Nanobody mutations at a bromodomain surface

The surface covered by the nanobody was a patch of helices and loops where aromatic and aliphatic side chains lay among polar groups. It belonged to the target, a bromodomain-containing protein from Favolaschia claudopus. All structures and effects on binding described here were a model's estimates, and none was measured.

Target sequence: MDMGQWLFCSATILKLKKQNFAYPFLRPVDYVMLCLPQYPSIVRNPMDLSTIERKLESSNPEHLDSNPDHPRYLNVDEYIADVRLMVNNCLLFNGPENPVSGMAKRLEEAFDEEIKNIPAPGEVWRWSNCCSGSCSLTL

Starting nanobody: QVQLAESGGGLVQPGGSLRLSCSASGGRFEIFYMGWYRQAPGKQRELVASIFLKGKPETNYADSVKGRFTISRDNVEKRVYLEMNNLKPEDTAVYYCNALVGIVSYWGQGTQVTVSS

Folding the sequences together gives this model.
Amino acid sequence: MDMGQWLFCSATILKLKKQNFAYPFLRPVDYVMLCLPQYPSIVRNPMDLSTIERKLESSNPEHLDSNPDHPRYLNVDEYIADVRLMVNNCLLFNGPENPVSGMAKRLEEAFDEEIKNIPAPGEVWRWSNCCSGSCSLTL
Amino acid sequence: QVQLAESGGGLVQPGGSLRLSCSASGGRFEIFYMGWYRQAPGKQRELVASIFLKGKPETNYADSVKGRFTISRDNVEKRVYLEMNNLKPEDTAVYYCNALVGIVSYWGQGTQVTVSS
């Protein structure tokens, strides 16, 4: 994942977290507190926005996390797969008629719209996106 | 363990107004993502309005109710309200209060709203 792609993916996650439909996905599912003892047997690979954000932090091309025990993204496809996993986990556990699954679909639609503009490898992310107030870059 | 009870439904003429109330018990009300849903006969339950408190109340409305309906909450009394103005026949449905805690939804029993001349 190069710097332009990393900046784009990080900004996308920050945009998603601000949306009302992101609420169920902001943190890992606490199945003990929520009294969902079957959750870990149904959802074998949990994922949430905070975990994606932490993996992105470890993936900064200028400050790669040197700890081999800290997962990171090698490329954009791994990042996209985690967003898909998060959405699919919700659909799997809750079923398509649950309002939470409706929120997951809304989140995926917003994500799909954002990633239409994802930079190709080596492409510079445009400064106009930064200057228009949609940018939260740490250059 | 979260329990919700709706009230304020009834029969009203087109152009009329109603105020729905939802009382909540159990859990920490101030952290709940609260909403109103409705279900007309033969249709799926749809979101009407939602409210979440992150310092300031953040609200969301279905396009069909924007400018006519207002959601609000009282964290002291543990209540959520739906002020419904300029009611139309297509607003006829059972209205449900919802509390979302993480991925878990809690529902009230529903209150009937009928808009008929």

Residues were numbered sequentially along each chain, without an antibody scheme. At the start, the binder's CDR3 placed Leu100, Ile103 and Val104 against hydrophobic target side chains, while CDR1 and CDR2 gathered around target Tyr23. Each variant was made from the running best, initially this design, and compared with it.

The V104W variant was a keeper, predicted to bind the target better, and became the running best. In CDR3, tryptophan kept valine's contacts with target Leu34 and Leu36 and also reached Phe93, so its broad ring probably covered this hydrophobic patch more fully. Next door, binder Ile103 traded target Leu36, Tyr39 and Val100 for Pro24, Phe25 and a backbone hydrogen bond with Asn94.

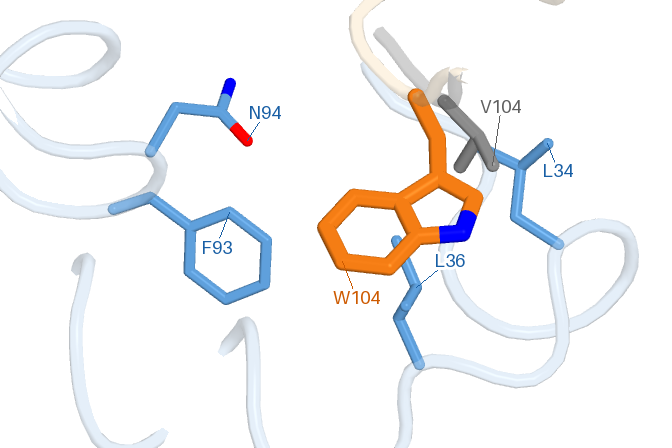
V104W is shown with the old side chain in gray, the new one in orange, and target Leu34, Leu36, Phe93 and Asn94 in blue. Dashes in these pictures mark polar contacts in a single prediction; the description keeps to bonds found in a majority of the models.

The I103L variant's predicted affinity sank far below the running best. The CDR3 isoleucine had nestled among target Pro24, Phe25, Val29 and Phe93, but with leucine the binder could not be placed reliably. The two residues differ only in branching, which suggested that shape mattered here as well as hydrophobicity.

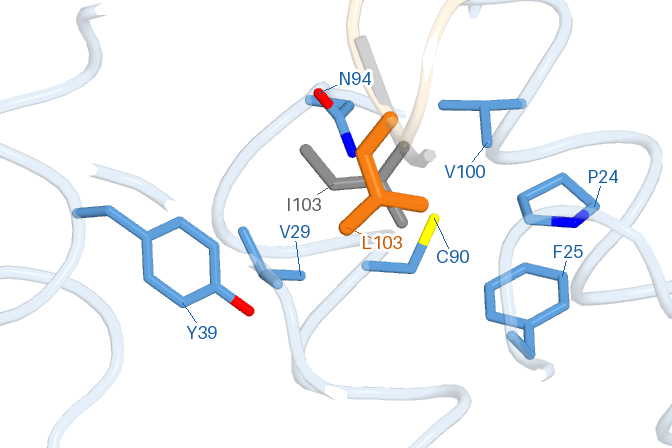
I103L is shown among target Pro24, Phe25, Val29, Tyr39, Asn94 and Val100.

According to the prediction, K54V made the binder much worse at holding the target. The CDR2 lysine had only grazed target Lys17, yet the variant had no dependable binding position. So slight a contact did not explain the loss.

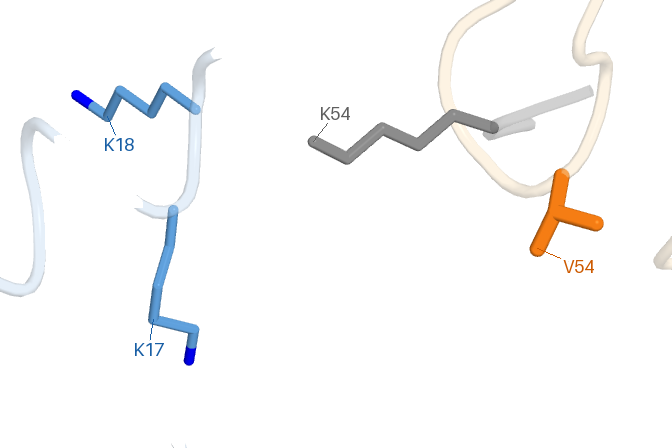
K54V is laid onto the earlier design's pose, near target Lys17 and Lys18.

The G102Q variant was expected to bind better and was kept, joining V104W in the running best. The CDR3 glycine had only brushed target Tyr23 and Pro24. Glutamine lay against target Val29 and hydrogen-bonded to the backbone of Pro28 and Asp30, probably giving that loop a well-placed polar partner. The binder also shifted: its Phe29 met target Met33 and Leu34, and its Phe32 met target Tyr23, which lost its contacts with binder Tyr33 and Phe52 and its backbone hydrogen bond with binder Leu100.

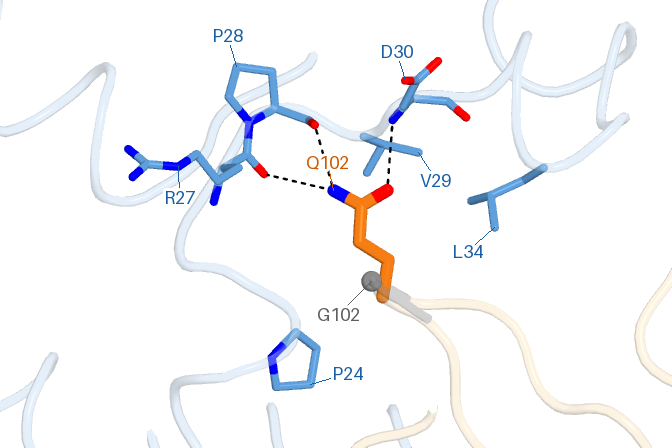
G102Q is shown beside target Pro24, Arg27, Pro28, Val29 and Asp30.

The F29H+Q102F variant's predicted affinity stayed about level with the running best, and it was not adopted. In CDR1, histidine kept target Met33 but lost Leu34. Binder Phe102 replaced glutamine's hydrogen bonds with packing against target Pro24, Arg27, Pro28, Val29 and Leu34, while binder Glu58 gained a salt bridge with target Arg106. The new contacts may have offset the lost ones, though the effects of the two mutations could not be separated.

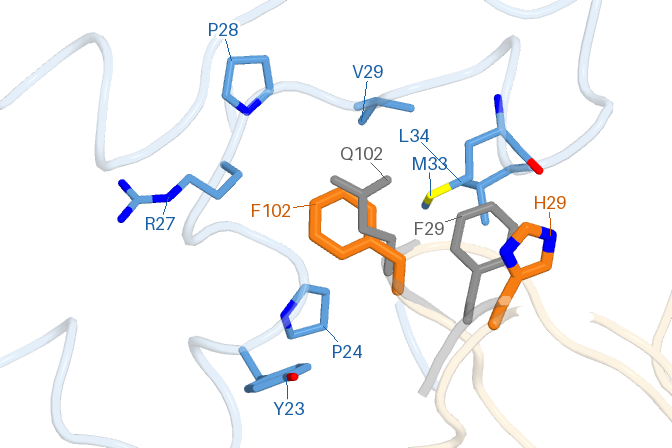
F29H+Q102F is shown with target Pro24, Arg27, Pro28, Val29, Met33 and Leu34.

In the prediction, F52D+V101G left the binder far less able to hold the target. Binder Phe52 in CDR2 had rested on target Asn20 and Met103, and binder Val101 in CDR3 on target Leu34. The variant gave no trustworthy complex. Both mutations removed hydrophobic packing, one adding a charge and the other flexibility, so either or both could have been responsible.

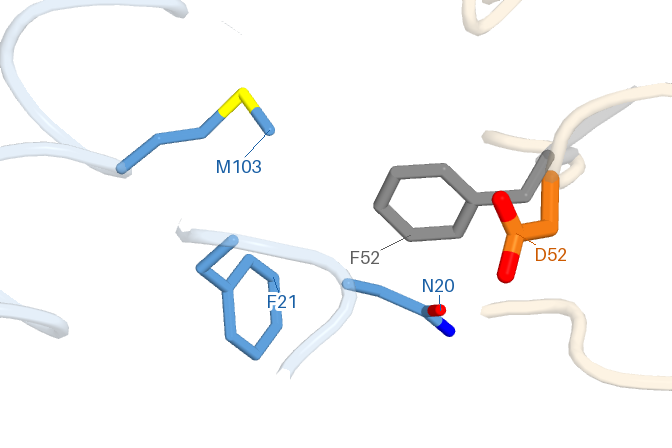
F52D is laid onto the earlier design's pose, beside target Asn20, Phe21 and Met103.

The R28I+Q102L variant was dropped, with weaker predicted binding. Neither residue at CDR1 position 28 touched the target consistently. Binder Leu102 lay against target Met33 and Leu34, giving up glutamine's contact with Val29 and its bonds to the target backbone. That loss was a plausible cause, although this pair did not isolate it.

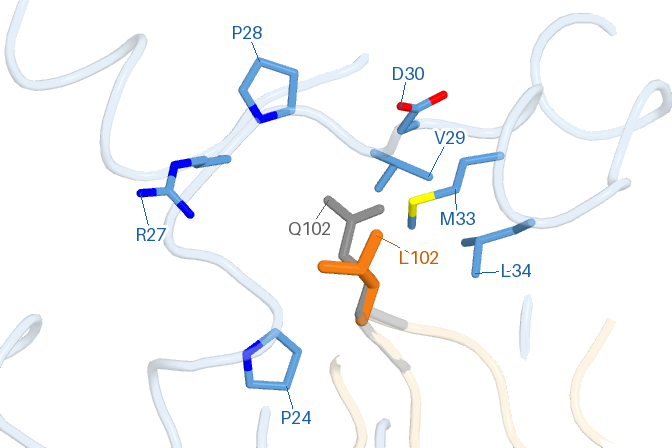
Q102L is shown with target Pro28, Val29, Asp30, Met33 and Leu34.

The I103F variant's computed affinity fell below the running best. Phenylalanine reached target Leu34, Leu36 and Tyr39, but lost Pro24, Phe25 and the backbone hydrogen bond with Asn94, which it still touched. The larger ring apparently sat differently in the hydrophobic site, and its wider packing did not seem to repay what it gave up.

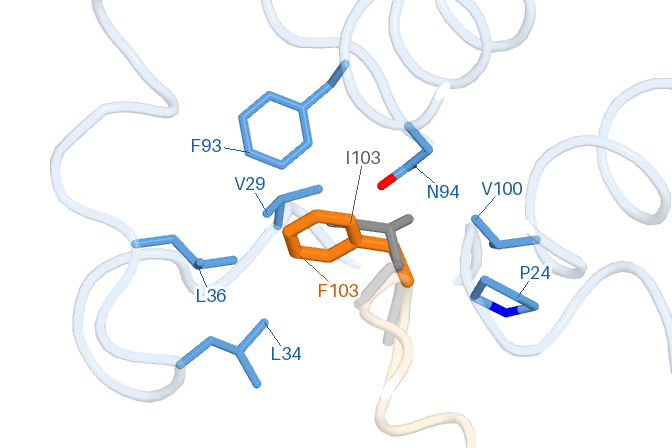
I103F is shown among target Val29, Leu34, Leu36, Phe93, Asn94 and Val100.

As modelled, Y106R made the binder much worse at holding the target. The CDR3 tyrosine had made only glancing contact with target Leu34, yet arginine left the binder without a reliable placement. The contacts did not account for this, though the ring may have supported the shape of the binder's own loop.

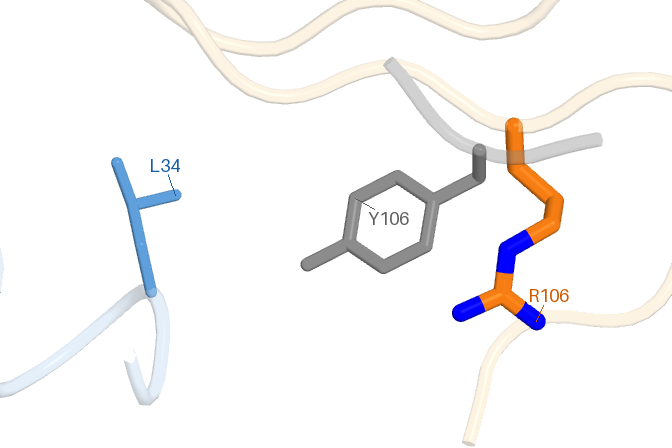
Y106R is shown near target Leu34.

The S105E variant brought no clear gain or loss in predicted binding and was set aside. The CDR3 serine had hydrogen-bonded to target Asn98, whereas glutamate only skimmed Asn98 and Pro99. The binder shifted, bringing its Ile31, Tyr33 and Phe52 to target Tyr23 in place of its Phe32, and lifting its Phe29 off target Met33 and Leu34. The serine's bond therefore seemed replaceable.

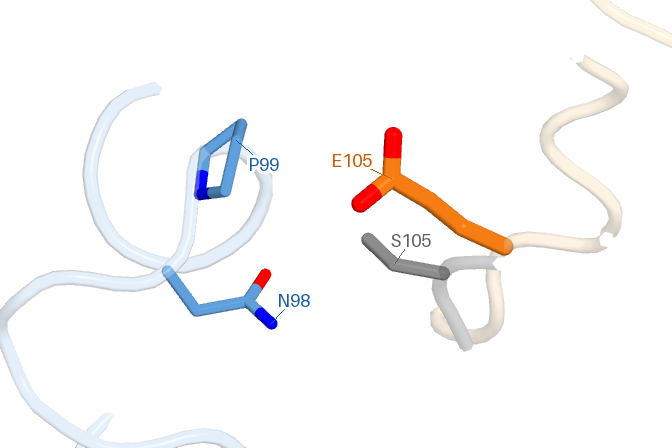
S105E is shown beside target Asn98 and Pro99.

The Q102L variant's predicted affinity dropped far below the running best. On its own, this mutation gave no convincing bound arrangement. Leucine's side chain could not make glutamine's hydrogen bonds to target Pro28 and Asp30, and presumably offered too little packing in exchange. The contacts did not show why the loss had been milder alongside R28I.

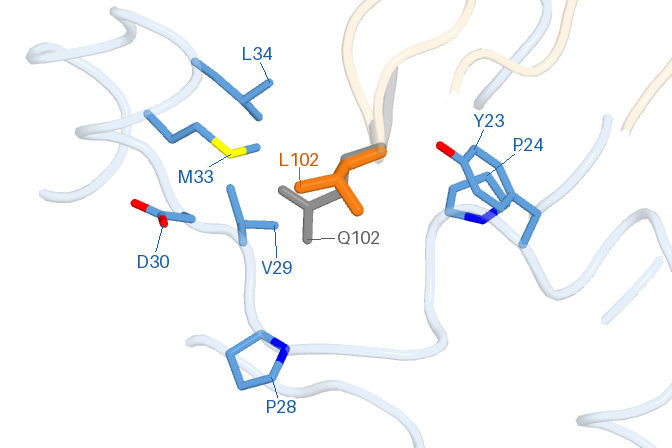
Q102L is shown with target Tyr23, Pro24, Pro28, Val29 and Asp30.

According to the prediction, Y106P greatly weakened the binder's hold on the target. Proline lost tyrosine's light touch on target Leu34. Binder Phe29 also left target Met33 and Leu34, and binder Phe32 left target Pro24, although binder Ser105 gained packing against target Val100. With both arginine and proline faring badly, a structural role for the tyrosine seemed more likely.

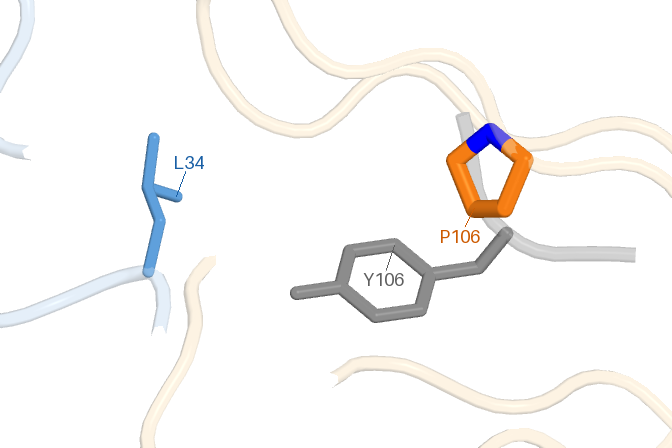
Y106P is shown near target Leu34.

The Q102Y variant was discarded, as it was predicted to bind far worse. Where glutamine had bonded to the backbone of target Pro28 and Asp30, tyrosine yielded no reliable complex. Phenylalanine had been tolerated alongside F29H, so ring size alone was an unlikely explanation. The added hydroxyl or the different residue at binder position 29 may have mattered.

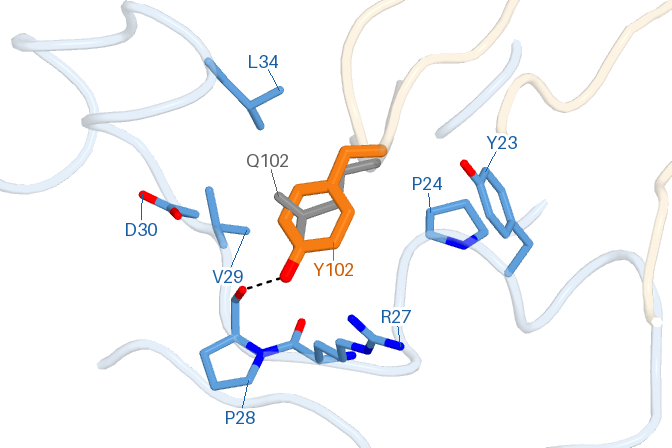
Q102Y is shown beside target Pro24, Arg27, Pro28, Val29 and Asp30.

The R28W+K54W variant's expected affinity sank below the running best. Binder position 28 still found no lasting partner, while Trp54 kept lysine's contact with target Tyr23 and added target Leu26. In CDR1, however, Phe29 lost target Met33 and Leu34, and Phe32 lost target Pro24. The added bulk may have gained local packing at the expense of the fit elsewhere.

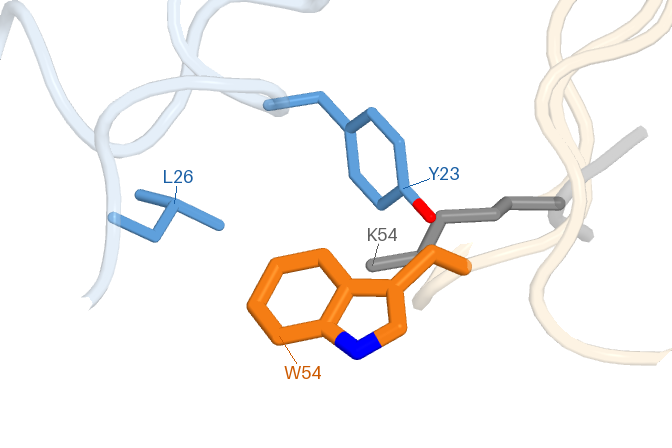
K54W is shown with target Tyr23 and Leu26.

In the model, V101W made the binder worse at holding the target. Tryptophan touched target Leu34, as valine had, and found no new partner. CDR1 rearranged, with Ile31 and Tyr33 replacing Phe32 at target Tyr23, and Phe29 leaving target Met33 and Leu34. The large ring probably disturbed its neighbours for little return.

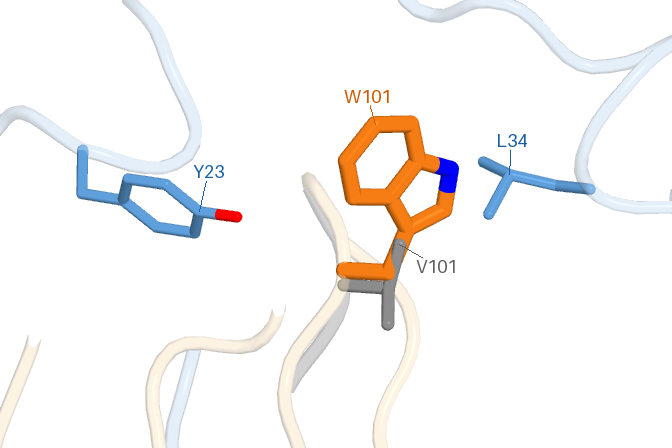
V101W is shown with target Tyr23 and Leu34.

The K54V variant, now made on a binder carrying G102Q, was predicted to bind better and became the running best. Valine lay against target Tyr23, as lysine had in this pose. Nearby, binder Lys56 gained a backbone hydrogen bond with target Asn20, and binder Glu58 a salt bridge with target Arg106, so the short side chain may have helped CDR2 settle. The same mutation had been very damaging before G102Q shifted the pose, when position 54 lay near target Lys17.

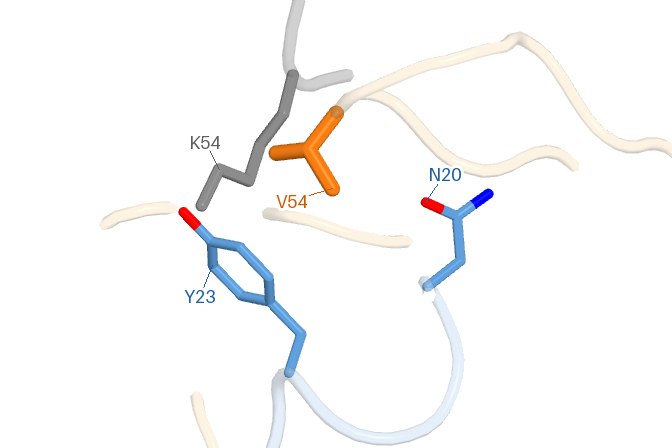
K54V is shown beside target Asn20 and Tyr23.

The F29G+S105A variant's predicted affinity rose above the running best, and both mutations were kept. Binder Gly29 only grazed target Met33, where phenylalanine had packed, and binder Ala105 barely reached target Asn98, like the serine just before it. Binder Arg28 and Val101 now met target Met33, and binder Ile103 reached target Leu34. Smaller side chains may have let these neighbours move closer, but neither mutation was tried alone.

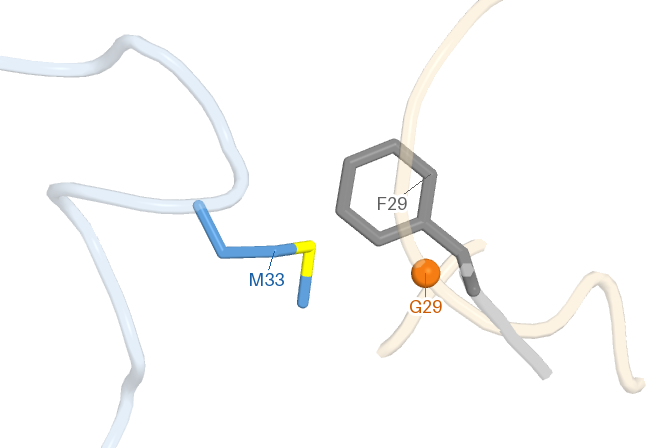
F29G is shown near target Met33.

The best design overall carried F29G+K54V+G102Q+V104W+S105A. It was predicted to bind far better than the starting nanobody, and its interface was modelled with confidence.

Final nanobody: QVQLAESGGGLVQPGGSLRLSCSASGGRGEIFYMGWYRQAPGKQRELVASIFLVGKPETNYADSVKGRFTISRDNVEKRVYLEMNNLKPEDTAVYYCNALVQIWAYWGQGTQVTVSS

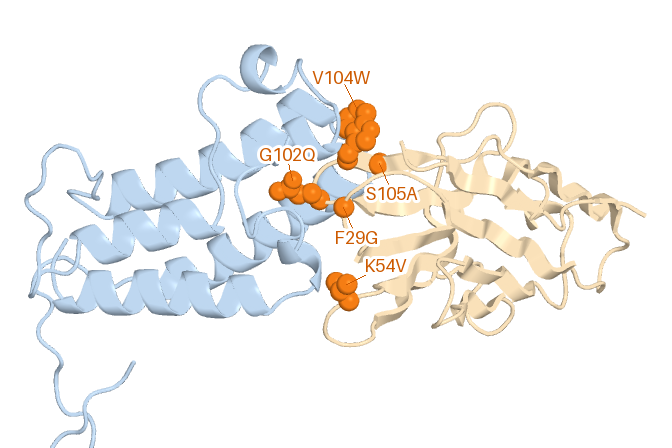
The whole final complex is shown with the target in pale blue, the binder in pale orange, and the side chains that differ from the start as orange spheres.

Taken together, the predictions favored a binder whose CDR3 combined close hydrophobic fit with backbone hydrogen bonding. Isoleucine suited position 103, among target Pro24, Val29, Leu34, Phe93 and Val100, with a backbone bond to Asn94. Position 104 preferred a broad tryptophan ring over target Leu34, Leu36 and Phe93. Position 102 did well with glutamine, which in the final design bonded to the backbone of target Arg27, Pro28 and Asp30, although phenylalanine was comparable when paired with F29H.

Around that core, the favored design set its Leu100, Phe32 and Phe52 against target Met103, a compact Val101 against target Met33 and Leu34, and its Glu58 opposite target Arg106. Small residues at binder positions 29 and 105 helped as a pair, and valine at 54 helped only once G102Q was present. The predictions argued against leucine or phenylalanine at 103, leucine or tyrosine at 102, tryptophan at 101, and the pairs F52D+V101G and R28W+K54W. They also favored leaving binder Tyr106 in place, even though it hardly touched the target.